Single edits to a minibinder against bacterial FabZ

The target is 3-hydroxyacyl-[acyl-carrier-protein] dehydratase FabZ, from bacteria.

Target sequence: MSREELDKLSLIQQILPHRPPFLFVDKILELNAGTSIVTERYVSSQEVFFRGHFPGNPVMPGVLIIEALAQTSGLLMGLTLREKKSSVQNSPTGFVLTTIDMKFLIPVTPGSTLRMTSTLKKKFGNLYRFSVTGTVSEKIITKGILSLARAT
Starting binder sequence: QVLYEIKATLSEEELKNLSRATYRILLKAYRDELAQEVPDEETRRAEAEAFERFLEEAMKPYEEALEAEAQ

Every structure and every effect on this page was computed, judged at the predicted binding interface, and none was measured.

The first mutant carried Leu10→Phe, in the loop after the binder's only strand. As a result of Leu10→Phe, predicted affinity toward the target was lost, and by a wide margin, so the starting design stayed the running best. Leu10 had paired backbone to backbone with the target's Thr98 and rested its side chain on the same residue. Phe10 kept both contacts, while the binder's Ile6 no longer touched the target's Ile100. That small change does not account for so large a drop. One possible reason is that the bulkier aromatic ring was harder to fit here.

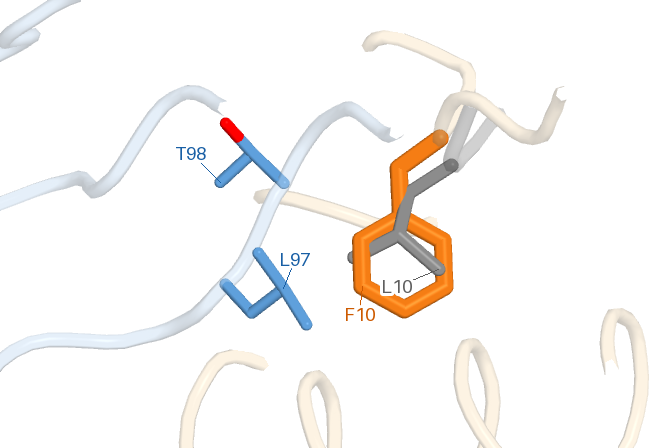
Close-up of Leu10→Phe in the binder, old side chain gray and new one orange, with the target's Leu97 and Thr98 in blue. These views use one predicted model apiece and draw its polar contacts as dashes; the discussion ignores those that don't recur across predictions.

The next mutant, Glu47→Lys, was made on helix 3. When Glu47→Lys was put into the binder, predicted affinity for the target held, and the edit was not carried forward. Glu47 had rested against the target's Gly52. The lysine side chain formed a hydrogen bond to the backbone of Gly52 and also reached the target's Phe54. Elsewhere, the binder's Leu34 lost its contact with that same Phe54, and Ile6 lost Ile100. The new contacts may simply have been offset by the lost ones.

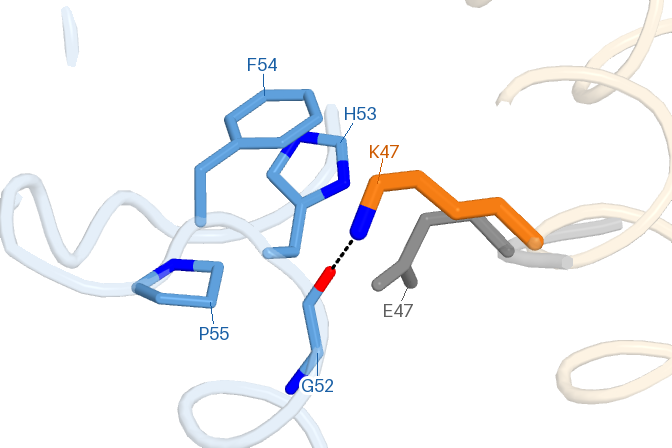
Close-up of Glu47→Lys in the binder, with the target's Gly52, His53, Phe54 and Pro55.

Glu69→Ile came next, close to the C-terminal end of helix 3. Relative to the running best, the Glu69→Ile mutant probably bound better, by the prediction, and it became the new running best. Glu69 had leaned on the target's Thr93, and its side chain had a hydrogen bond to the backbone of Gly94. Ile69 gave up that bond and lay against Pro92, Thr93 and Thr152 of the target instead. The likely reason is that a greasy side chain suited this patch, made up largely of carbon surface, better than a charged one that had to stay partly in water.

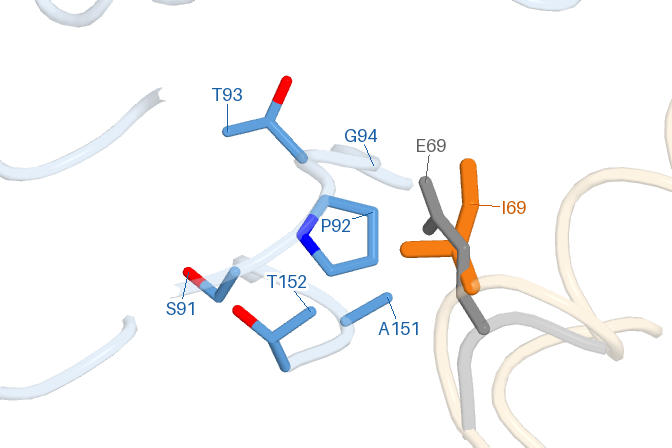
Close-up of Glu69→Ile in the binder, with the target's Ser91, Pro92, Thr93, Gly94, Ala151 and Thr152.

Glu37→Met was an edit near the end of helix 2. Introduced into this binder, Glu37→Met was a neutral change for predicted binding, and the running best did not move. Glu37 had a hydrogen bond to the target's His53 and lay along the target's Phe54. Met37 kept the contact with Phe54 but, having no charged group, lost the bond to His53. The binder's Glu33 also came away from the target's Pro61. The bond to His53 was probably worth little, perhaps because it sat where water could replace it.

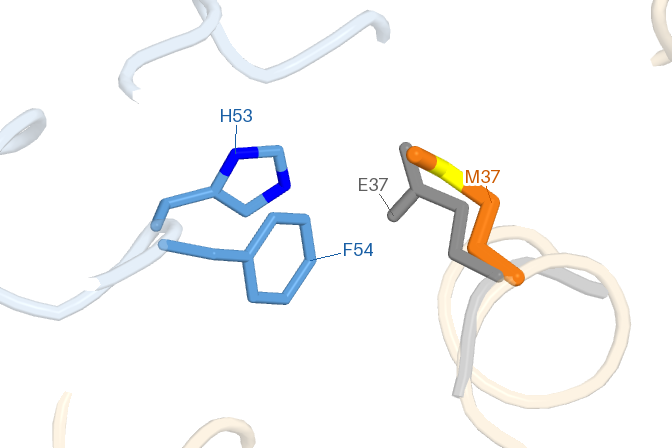
Close-up of Glu37→Met in the binder, with the target's His53 and Phe54.

The same position was then cut back with Glu37→Ala. As a result of Glu37→Ala, predicted affinity toward the target was neither gained nor lost, and the running best was kept. Alanine is too short to reach His53, and it only grazed the target's Phe54. Farther off, the binder's own Phe54 picked up the target's Pro21, while Leu10 lost its side-chain contact with Thr98. Since even this small side chain was tolerated, the site seems to contribute little through its side chain.

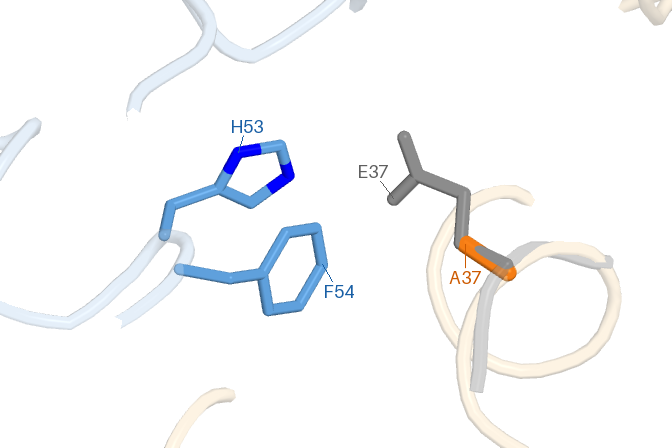
Close-up of Glu37→Ala in the binder, with the target's His53 and Phe54.

One turn earlier on helix 2, the next mutant carried Glu33→Gln. When Glu33→Gln was put into the binder, predicted affinity for the target fell, and the edit was dropped. Glu33 had lain against the target's Pro61 and Gly62, with its side chain hydrogen-bonded to the backbone of Gly62 and Val63. Gln33 is nearly the same size but uncharged, and it made only glancing contact with His53, Pro61, Gly62 and Val63. The binder's Glu37 also lost its contacts with the target, though direct edits at 37 had cost nothing. Glu47 moved from Gly52 to the target's Phe54, and the binder's Phe54 gained Leu64. The best inference is that the negative charge helped hold the bonds to the target's backbone.

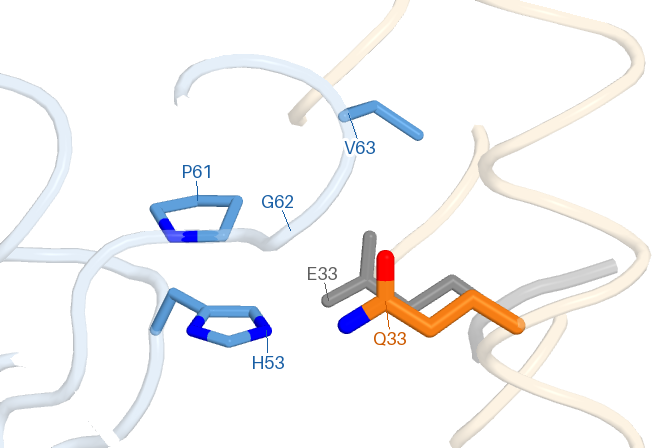
Close-up of Glu33→Gln in the binder, with the target's His53, Pro61, Gly62 and Val63.

Leu3→Ile was an edit at the start of the binder's strand. Relative to the running best, the Leu3→Ile mutant probably bound the same, as modelled, and it was not kept. Leu3 paired backbone to backbone with the target's Phe104, and its side chain covered Leu105, Ile106 and Pro107. Ile3 did all of this too. Side-chain contacts from Leu10 to Thr98 and from Ile69 to Thr93 dropped out, with no visible cost. Two greasy side chains of equal size were probably interchangeable here.

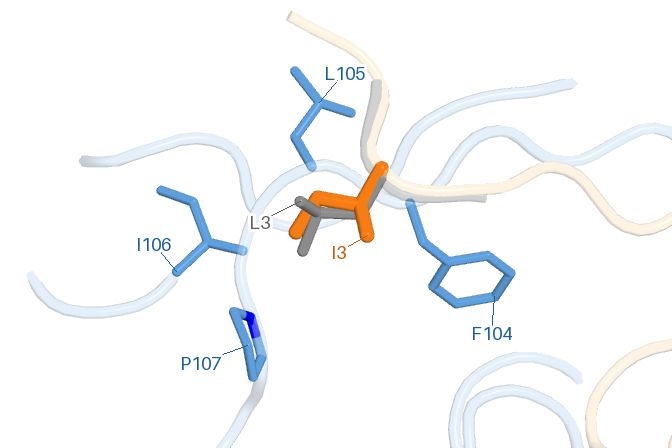
Close-up of Leu3→Ile in the binder, with the target's Phe104, Leu105, Ile106 and Pro107.

Position 10 was edited again, this time as Leu10→His. Introduced into this binder, Leu10→His was a neutral change for predicted binding, so leucine stayed. The backbone pairing with Thr98 was gone, but the histidine side chain formed a hydrogen bond to the backbone of the target's Leu97 and still rested on Thr98. The binder's Leu15 lost its own contact with Thr98. The new polar bond may have made up for the lost pairing. Histidine's ring is also smaller than phenylalanine's, which fits the idea that bulk was the trouble with Phe10.

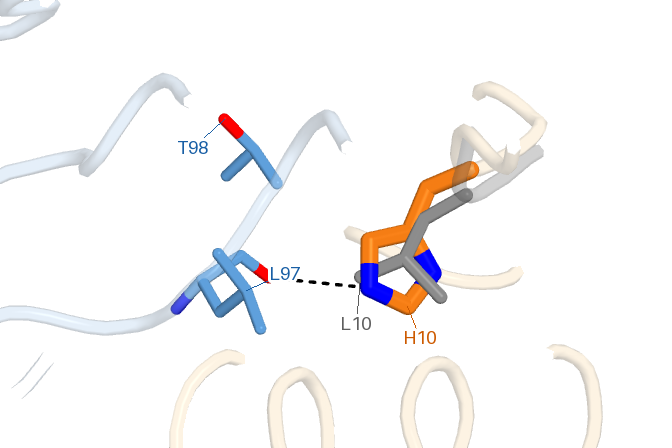
Close-up of Leu10→His in the binder, with the target's Leu97 and Thr98.

Val2→Gln was made in the loop at the binder's N-terminus. As a result of Val2→Gln, predicted affinity toward the target was neither gained nor lost, and the running best stood. Val2 had lain against the target's Lys103. Gln2 let go of it and only brushed Phe104 and Leu105. The binder's Thr22 gained a contact with Leu97, while Leu10 lost the one its side chain made with Thr98. A contact this close to the chain end was probably weak to begin with, so little was lost with it.

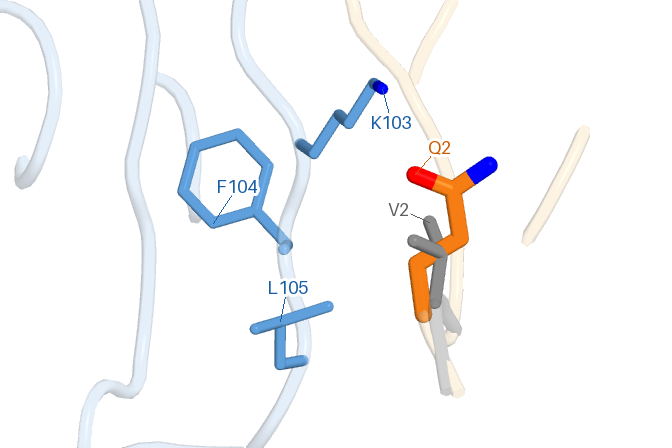
Close-up of Val2→Gln in the binder, with the target's Lys103, Phe104 and Leu105.

Leu3→Gln put a polar side chain at the start of the strand. When Leu3→Gln was put into the binder, predicted affinity for the target held, and the edit was left out. Gln3 kept the backbone pairing with Phe104, but its side chain covered only Leu105, losing Ile106 and Pro107. The binder's Phe54 gained Pro21, and Leu10 again lost its side-chain contact with Thr98. As the backbone pairing survived both edits at position 3, it may matter more there than the side chain does.

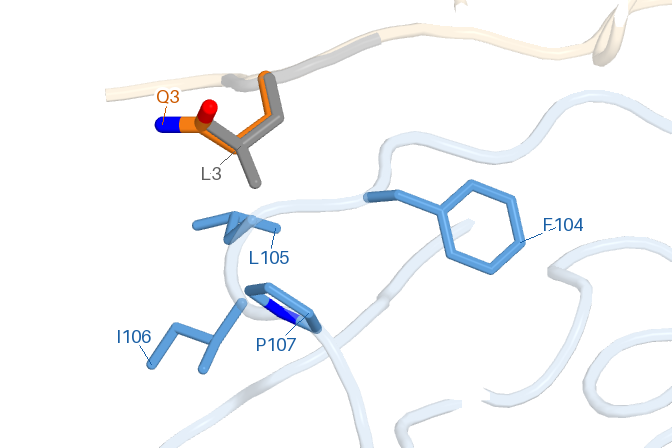
Close-up of Leu3→Gln in the binder, with the target's Phe104, Leu105, Ile106 and Pro107.

Leu66→Ile was an edit on helix 3, one turn before Ile69. Relative to the running best, the Leu66→Ile mutant probably bound better, according to the prediction, and it became the new running best, now carrying Glu69→Ile/Leu66→Ile. Both the old and the new side chain lay against the target's Gly94 and Val96. The binder's Phe54 gained Pro21 and Leu10 lost its side-chain contact with Thr98, but the same pair of shifts had come with neutral edits before. The contacts therefore do not explain the gain. Isoleucine has the same size and greasiness as leucine but branches closer to the backbone, and that shape may have fitted better.

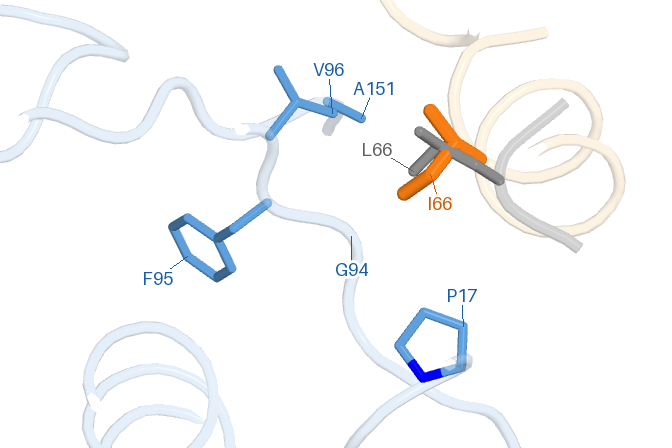
Close-up of Leu66→Ile in the binder, with the target's Pro17, Gly94, Phe95, Val96 and Ala151.

Glu37→Lys reversed the charge at position 37. Introduced into this binder, Glu37→Lys was a neutral change for predicted binding, and glutamate was retained. Lys37 still had a hydrogen bond to the target's His53 and still lay along Phe54, and the binder's Tyr30 added a hydrogen bond to His53. With negative, positive, greasy and tiny side chains all predicted to be equivalent here, neither charge nor size appears to matter much.

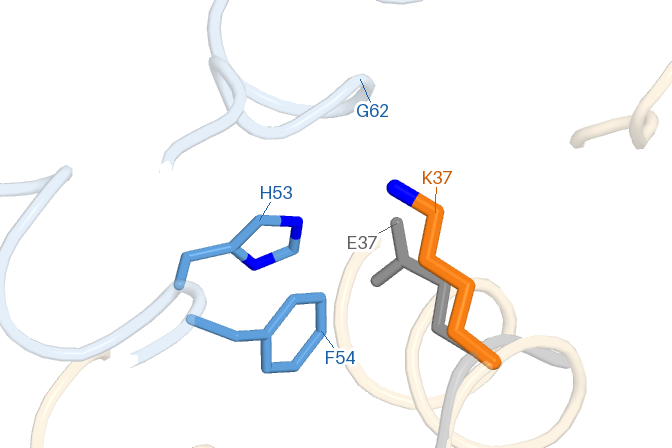
Close-up of Glu37→Lys in the binder, with the target's His53, Phe54 and Gly62.

Glu47→Leu returned to helix 3. As a result of Glu47→Leu, predicted affinity toward the target was neither gained nor lost, and the edit was not adopted. Leu47 kept the contact with Gly52 and added the target's Phe54. In exchange, the binder's Leu34 and Glu37 both let go of that phenylalanine, and Glu37 lost its bond to His53, though Tyr30 gained one. The greasy side chain probably took over a surface that its neighbours had already been covering.

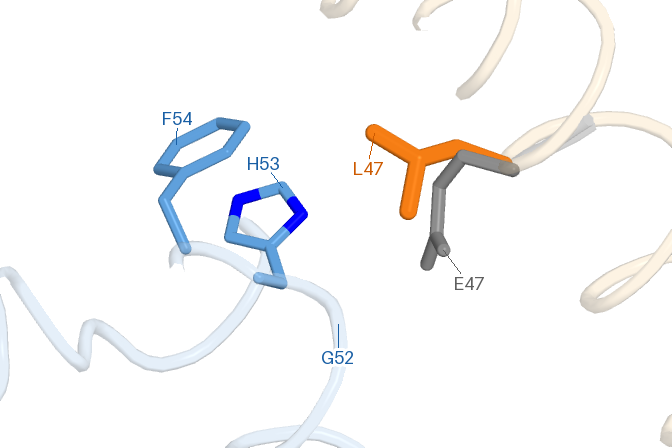
Close-up of Glu47→Leu in the binder, with the target's Gly52, His53 and Phe54.

Glu47→Met tried a longer, more flexible side chain at the same site. When Glu47→Met was put into the binder, predicted affinity for the target held, and the running best was unchanged. Met47 left Gly52 and lay against His53 and Phe54 of the target. Leu34 and Glu37 again lost Phe54, and Glu37 its bond to His53. As with leucine, contact seems to have been moved around more than added.

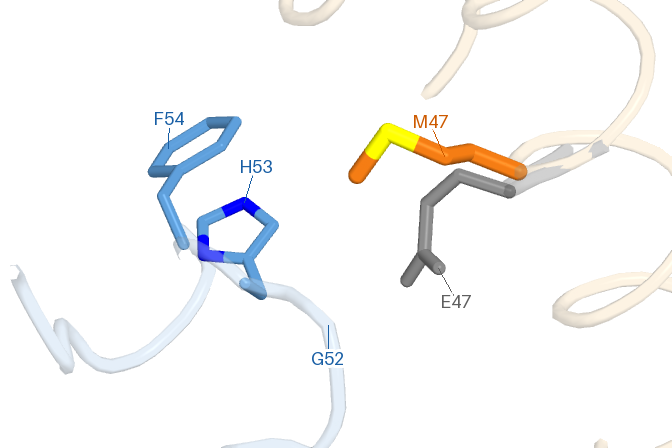
Close-up of Glu47→Met in the binder, with the target's Gly52, His53 and Phe54.

Leu26→Ile was an edit in the middle of helix 2. Relative to the running best, the Leu26→Ile mutant probably bound worse, by the prediction, and leucine was kept. Both side chains touched the target's Phe22, Val63 and Glu67, and the mutant even gained contacts from Ile6 to Gly62 and from Ala58 to Phe22. The contacts do not explain the loss. Since size and greasiness were unchanged, the shape of the side chain is the likeliest cause, with leucine perhaps filling this spot better.

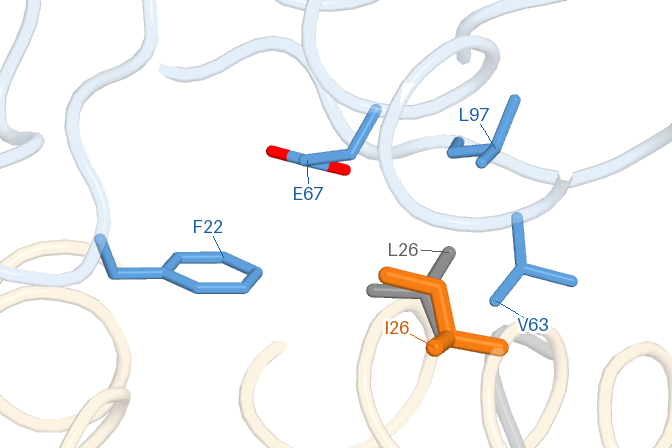
Close-up of Leu26→Ile in the binder, with the target's Phe22, Val63, Glu67 and Leu97.

Leu18→Phe was made near the start of helix 2. Introduced into this binder, Leu18→Phe was a neutral change for predicted binding, and it was not carried forward. Leu18 had touched the target's Ala151. The larger phenylalanine spread over Val96, Ala149, Arg150 and Ala151, while the binder's Leu15 lost Thr98. The wider contact was perhaps too near the edge of the interface to count for much.

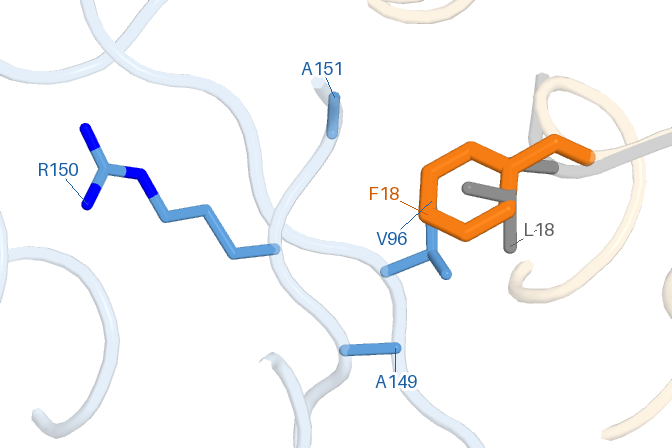
Close-up of Leu18→Phe in the binder, with the target's Val96, Ala149, Arg150 and Ala151.

The overall best was therefore the starting design with Glu69→Ile/Leu66→Ile, predicted to bind far better than the start.

Final binder sequence: QVLYEIKATLSEEELKNLSRATYRILLKAYRDELAQEVPDEETRRAEAEAFERFLEEAMKPYEEAIEAIAQ

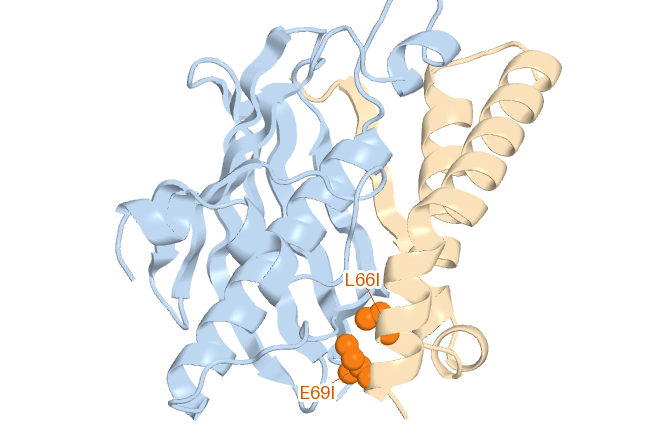
The whole final complex, with the target in pale blue, the binder in pale orange and the side chains that differ from the start as orange spheres.

What the predictions favor for this target is a binder that adds a strand alongside the target's strand from Thr98 to Phe104 and lays two helices over the greasy surface beside it. In the strand, the backbone pairing of Leu3, Tyr4, Ile6 and Ala8 appears to do much of the work. Position 3 accepted leucine, isoleucine or glutamine, and position 2 accepted valine or glutamine. Position 10 tolerated leucine or histidine, but phenylalanine is best avoided there.

On helix 2, position 26 calls for leucine, facing Phe22 and Val63 of the target; isoleucine was predicted to be worse. Position 33 calls for glutamate, whose side chain bonds to the backbone of Gly62 and Val63, and its charge should not be given up lightly. Position 18 took leucine or phenylalanine equally well. Near the end of helix 3, positions 66 and 69 favor isoleucine, against Gly94 and Val96 and around Thr93; a charged residue at 69 is the thing to avoid. Positions 37 and 47, near His53 and Phe54 of the target, accepted every side chain tried, so they are free to be chosen for other needs, such as solubility.

Tyr30, Phe51, Leu55, Met59 and Tyr62 also touch the target, but they were never varied, so their importance is only suggested by their contacts. The wider lesson is that swapping leucine for isoleucine was predicted to help at 66, hurt at 26 and do nothing at 3. The fit of each spot has to be tested, because a list of contacts will not always reveal it.